The target is an archaeal DUF1858 domain-containing protein, possibly represented here by a single domain, and the binder is a nanobody.

Target sequence: MKTKKRALKQLVTKNMKIMEVIERFPEVAPILMSYGLHCVGCYVSDIETIGQGAMNHGIDEETIDMMIKDANQIVLEGIKESDIDNRAN

Starting nanobody: QVQLQESGGGLVQAGGSLRLSCAASGSTVSGNIVTWYRQAPGKQREWVATMNSLGRKTYASSVEGRFTLSRDNAKNTVYLQMNSLKPEDTAVYYCNLIQGGKLYWGQGTQVTVSS

A model of the two together, with the target as the first chain:
């Protein structure tokens, strides 16, 4: 693939609340925890965003970008699995 | 074309150990997301452990402290070291790889832990 991924299809952004993302896309929780957001497996503030949580845990901007990229790859595959016909391998 | 092959399953007594392998071809395990799931008969597939695109790891609470992910980039393989095995760990274990927004699965390897 020649180019960067199509950033226009981001279903998870750093400005989204952690609780909303986890409720909508439970599969994202392992990704967030793997980057250092260990509290997503316990009670988190219902107003804290992914970006705020990452900064509070000392996660640098480059790592936040990778976390969001990984989260979106997981979420986009979850949407495809809900479709009956998934022709891309 | 991406292919994944799990291996290392088998029959083991409770308290024993097994090391599962997920060998990839057509893609690299480095820089991609690799996840282990398991499915016991009559149950839904359960998340076990994830290695993210930076190689960082996280585990389900039911296996934390007993299971360890590692990676050998030269062999293009991710390992799941399973220690202190319990009968409830009995399942078919699957790895998957997410690369470029595509999800690839292996065919699974059976782990049976006898009491």

The site is largely helical, with residues numbered sequentially along each chain. Target Pro30, Met33, Ser34, Tyr35 and Met66 meet the nanobody's CDR2 and framework Trp47. Target Ile31, Asp70 and Ile74 lie against CDR1, with Asp70 also bonding to CDR2, while Gln73, Ile74 and Glu77 face CDR3. All structures, and all judgments of whether binding rises, falls or holds, come from computation rather than experiment. Each step modifies the best design so far, the incumbent.

## Step 1: position 56

R56G gives a predicted gain and becomes the incumbent. The CDR2 arginine only grazes target Ser34, Tyr35 and Thr63, and glycine stays marginally near Ser34. A long, charged side chain with so little to hold may cost more than it contributes.

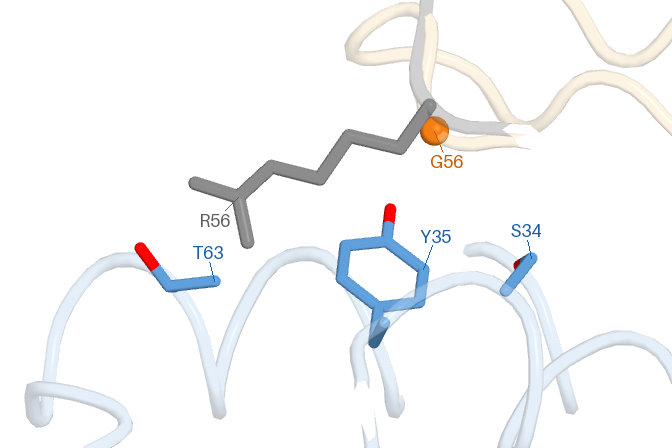
R56G near target Ser34, Tyr35 and Thr63, with the old side chain gray, the new one orange and target residues blue. Throughout, dashed lines are the polar contacts of just the one model drawn; some don't hold up in repeat predictions, and the text doesn't count them.

## Step 2: position 52

N52Q is predicted to diminish binding greatly. Asn52 in CDR2 hydrogen-bonds to the backbone and side chain of target Ser34 and packs against Ser34 and Tyr35. Glutamine yields no reliable pose, perhaps because its extra methylene carries the amide past these partners.

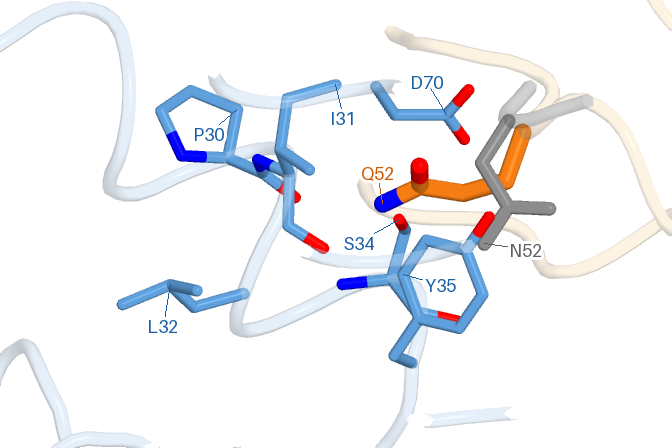
N52Q laid onto the earlier pose, near target Ser34, Tyr35 and Asp70.

## Step 3: positions 53, 56 and 103

S53F/G56R/L103N brings a large predicted loss. No dependable complex emerges. Binder Ser53 had hydrogen-bonded to target Tyr35 and Asp70, and Leu103 had rested against Glu77. Since the starting design accommodates Arg56, the other substitutions are likelier causes, especially the exchange of a small hydroxyl group for a bulky ring.

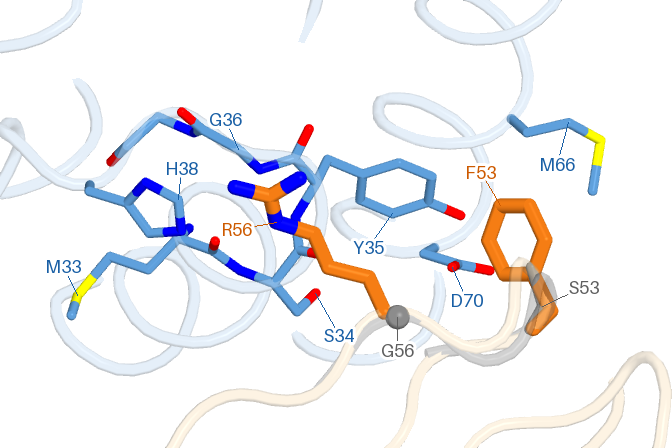
S53F/G56R laid onto the earlier pose, near target Ser34, Tyr35, Met66 and Asp70.

## Step 4: position 54

With L54G, the result is a predicted loss. Leucine in CDR2 lies against target Tyr35 and Met66, which glycine hardly reaches. This aromatic and sulfur-containing patch apparently benefits from nonpolar cover.

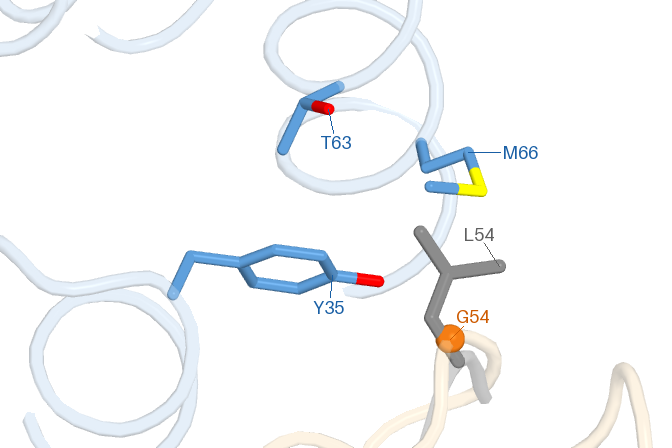
L54G beside target Tyr35, Thr63 and Met66.

## Step 5: positions 33, 98 and 103

I33T/I98T/L103V is predicted to diminish binding sharply. In CDR1, Ile33 packs against target Ile31, Asp70 and Ile74, whereas threonine only brushes Ile31 and Asp70. In CDR3, Thr98 keeps target Gln73 but gives up Ile74 and Glu77, Val103 still meets Glu77, and Gly100 loses its backbone hydrogen bond to Gln73. Uncovering the target's isoleucines is a plausible cause, although no substitution is isolated.

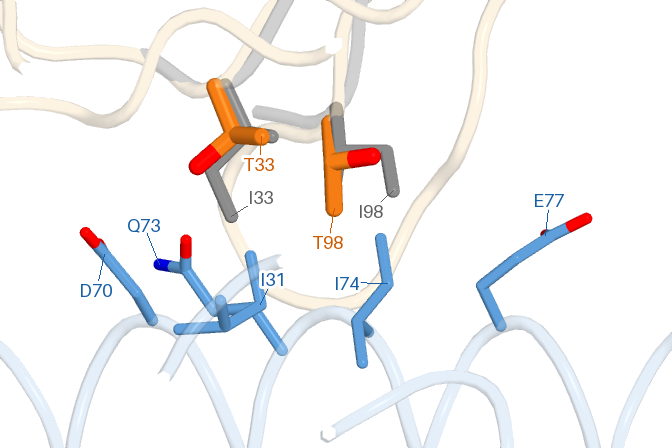
I33T/I98T with target Ile31, Asp70, Gln73, Ile74 and Glu77.

## Step 6: positions 53, 54 and 101

A large predicted loss follows S53L/L54N/G101S. The variant cannot be placed with confidence. In the incumbent, Ser53 bonds to target Tyr35 and Asp70, Leu54 covers Tyr35 and Met66, and the Gly101 backbone bonds to Gln73. Reversing the polar and nonpolar character of the CDR2 pair may mismatch both, but Ser101 could also contribute.

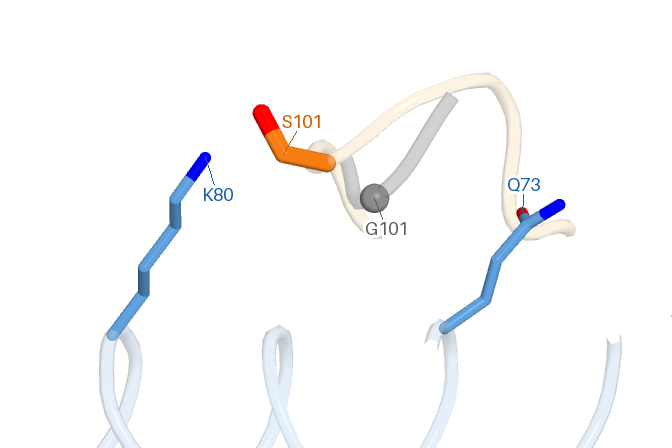
G101S laid onto the earlier pose, near target Gln73 and Lys80.

## Step 7: position 52

N52T produces a large predicted loss. Its placement on the target is uncertain. Threonine is polar, but shorter than asparagine and branched near the backbone, so it probably cannot reproduce the amide's bonds to target Ser34.

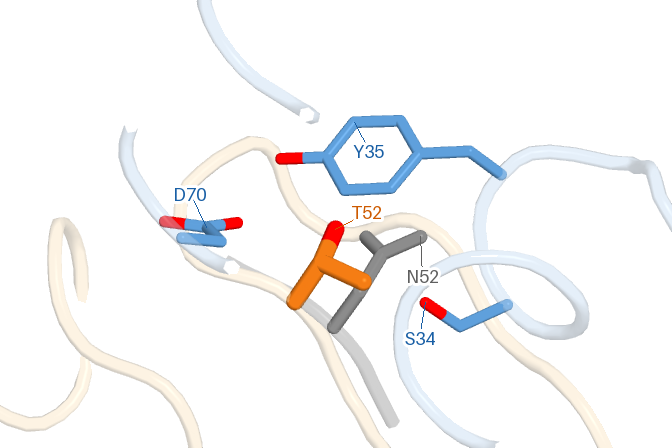
N52T near target Ser34, Tyr35 and Asp70.

## Step 8: positions 33, 53 and 103

I33P/S53P/L103N is predicted to diminish binding severely. No credible pose is found. Proline at 53 lacks both the hydroxyl and the backbone NH with which serine can engage target Asp70. The variant also replaces the side chains covering target Ile31, Ile74 and Glu77, and either proline might distort its loop, so the cause remains unresolved.

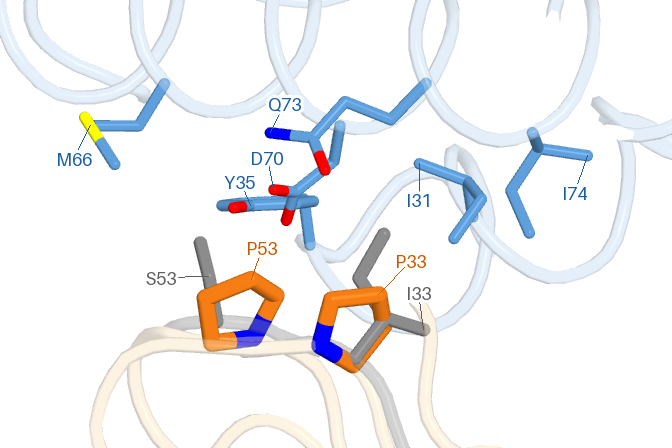
I33P/S53P laid onto the earlier pose, near target Ile31, Tyr35, Asp70 and Ile74.

## Step 9: position 58

T58A is predicted to boost binding and is carried forward with R56G. Threonine in CDR2 touches target Pro30, Met33 and Ser34, while alanine keeps only Met33 and Ser34. Elsewhere, binder Trp47 regains packing against Met33, and the Leu103 backbone regains a hydrogen bond to Glu77, both present in the starting design. The smaller residue may let the surfaces settle together.

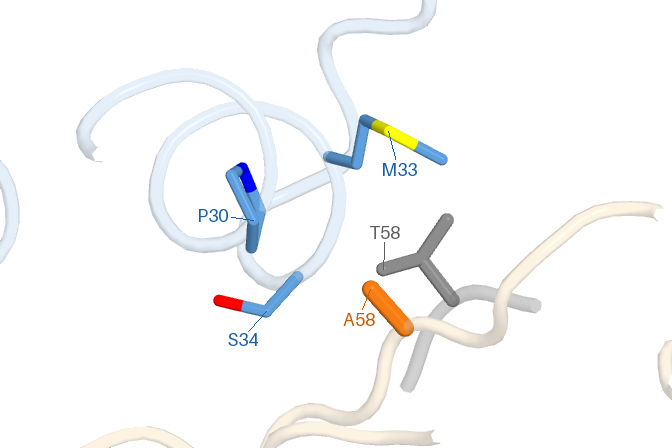
T58A beside target Pro30, Met33 and Ser34.

## Step 10: positions 98, 100 and 101

I98E/G100L/G101A leads to a predicted loss. The pose shifts: Glu98 meets target Ile31 instead of Gln73, Ile74 and Glu77, Leu100 skims Ile74, and Ala101 lies against Glu27. CDR3 loses its backbone bonds to Gln73 and Glu77, and binder Trp47 leaves Met33. A carboxylate may be unwelcome near target Glu77, though replacing the flexible glycines could also displace the loop.

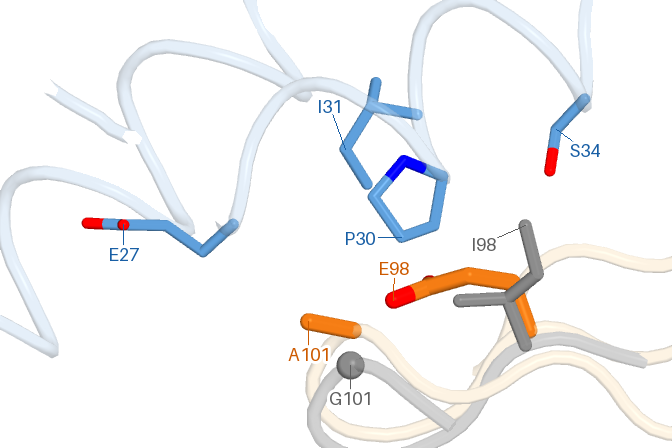
I98E/G101A with the old binder laid onto the new pose, near target Glu27, Pro30, Ile31 and Ser34.

## Step 11: position 103

L103M leaves predicted binding essentially unchanged, and the incumbent stands. Both CDR3 residues pack against target Glu77 and hydrogen-bond to it through the backbone. Similar size and nonpolar character seem sufficient to preserve this arrangement.

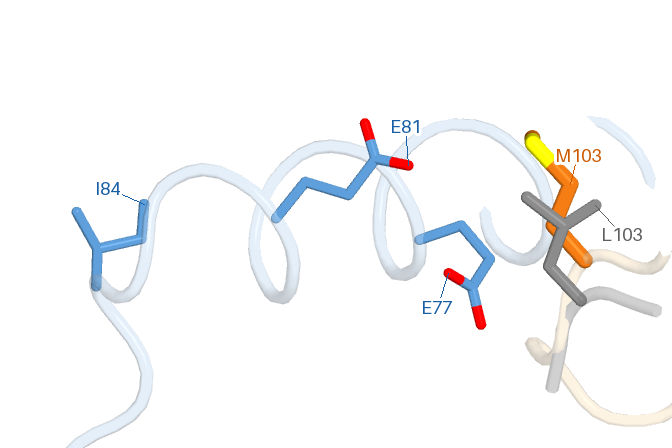
L103M near target Glu77, Glu81 and Ile84.

## Step 12: position 58

A58I results in a predicted loss. Isoleucine reaches target Pro30 as well as Met33 and Ser34, but binder Trp47 no longer packs against Met33. The added bulk may hold the neighboring framework away from the target.

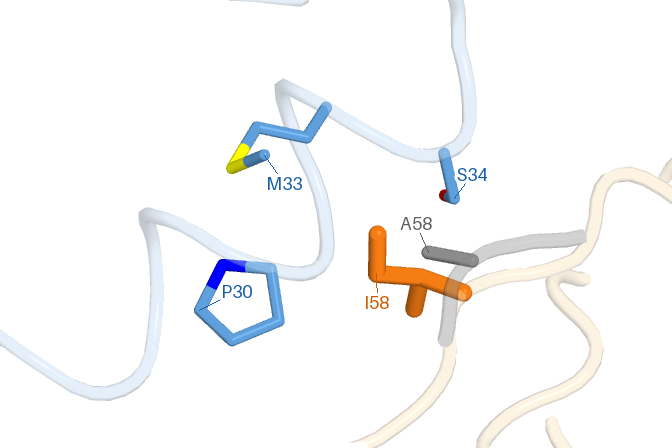
A58I beside target Pro30, Met33 and Ser34.

## Step 13: position 58

A58M is predicted to diminish binding. Methionine also reaches target Pro30, while the contact of binder Trp47 with Met33 and the backbone bond from Leu103 to Glu77 disappear. Because unbranched methionine, like threonine and isoleucine, fares worse than alanine, size is the likelier problem than branching.

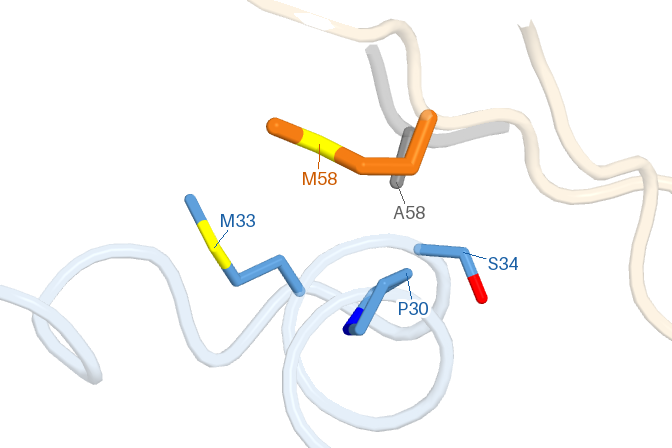
A58M beside target Pro30, Met33 and Ser34.

## Step 14: position 52

For N52D, the predicted loss is large. No trustworthy pose remains. Aspartate matches asparagine in size but cannot donate a side-chain hydrogen bond to target Ser34, and it brings negative charge near Asp70. Together with glutamine and threonine, it suggests that both the amide and its reach matter.

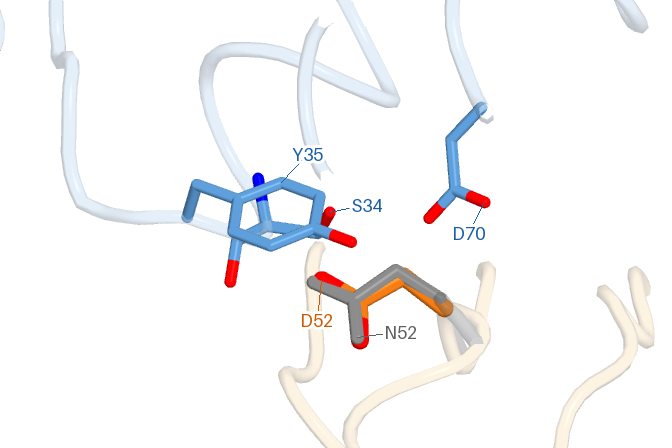
N52D laid onto the earlier pose, near target Ser34, Tyr35 and Asp70.

## Step 15: position 33

I33Y is predicted to diminish binding substantially. The variant has no well-defined pose. Isoleucine fits against target Ile31, Asp70 and Ile74, in a space that may be too confined for a rigid aromatic ring.

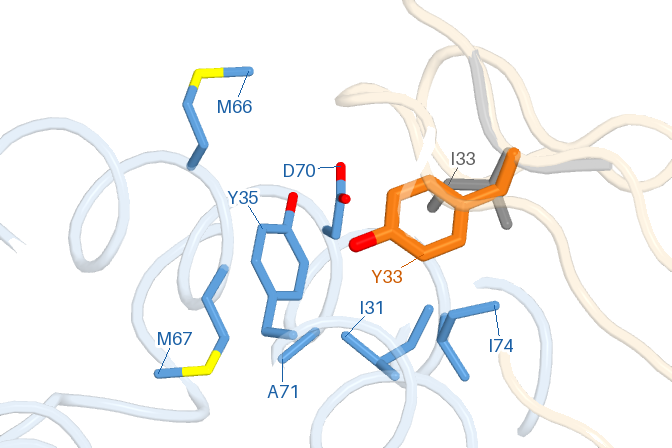
I33Y laid onto the earlier pose, near target Ile31, Tyr35, Asp70 and Ile74.

## Step 16: positions 57, 98 and 101

K57S/I98H/G101Y yields a predicted gain and becomes the incumbent. Ser57, like the lysine it replaces, scarcely contacts target Met33 and Ser34. His98 retains Ile74 and Glu77 but releases Gln73. Where Gly101 offered a backbone bond to Gln73, tyrosine packs against target Leu8, Gln73 and Leu76 and forms a backbone-to-backbone hydrogen bond with Gly78. Binder Gly100 loses its backbone bond to Gln73, as do Lys102 and Leu103 to Glu77. The wider nonpolar contact may outweigh these losses, but the substitutions are not tested separately.

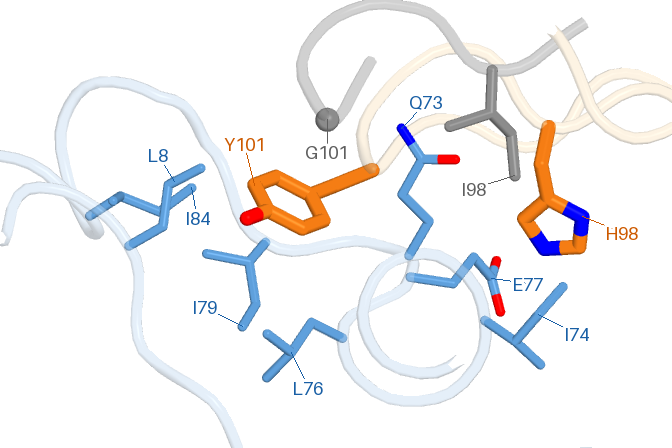
I98H/G101Y with target Leu8, Gln73, Ile74, Leu76 and Glu77.

## What the predictions favor

The best design overall carries R56G/K57S/T58A/I98H/G101Y, with a confidently modeled interface and a large predicted gain over the start.

Final nanobody: QVQLQESGGGLVQAGGSLRLSCAASGSTVSGNIVTWYRQAPGKQREWVATMNSLGGSAYASSVEGRFTLSRDNAKNTVYLQMNSLKPEDTAVYYCNLHQGYKLYWGQGTQVTVSS

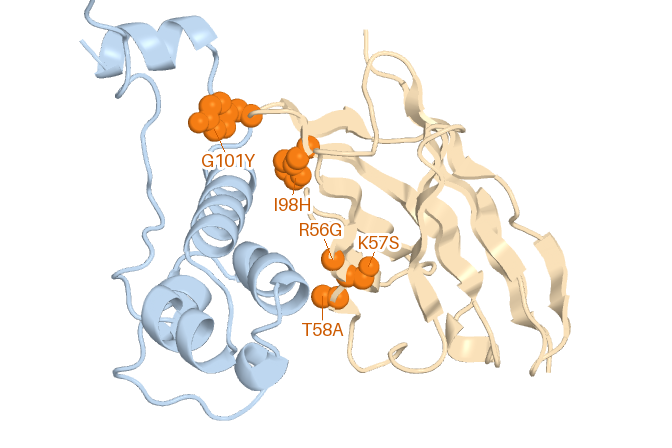
The final complex, with the target pale blue, the binder pale orange and side chains that differ from the start as orange spheres.

The predictions favor a precise polar center in CDR2: Asn52 bonding to target Ser34, and Ser53 to Tyr35 and Asp70, although Ser53 is only ever replaced in combination. Around it, they favor aliphatic cover from binder Ile33 over target Ile31 and Ile74, and from Leu54 over Tyr35 and Met66. Small residues suit binder positions 56 and 58, with Trp47 resting against target Pro30 and Met33.

In CDR3, leucine or methionine serves at 103 against target Glu77. His98 against Ile74 and Glu77, and aromatic Tyr101 reaching Leu8 and Leu76, are supported only as a set with Ser57.

The predictions argue against changing the length or charge of Asn52, stripping the side chain at 54, putting tyrosine at 33 and adding bulk at 58. More tentatively, they disfavor bulky residues or proline at 53, threonine or proline at 33, and an acidic residue at 98.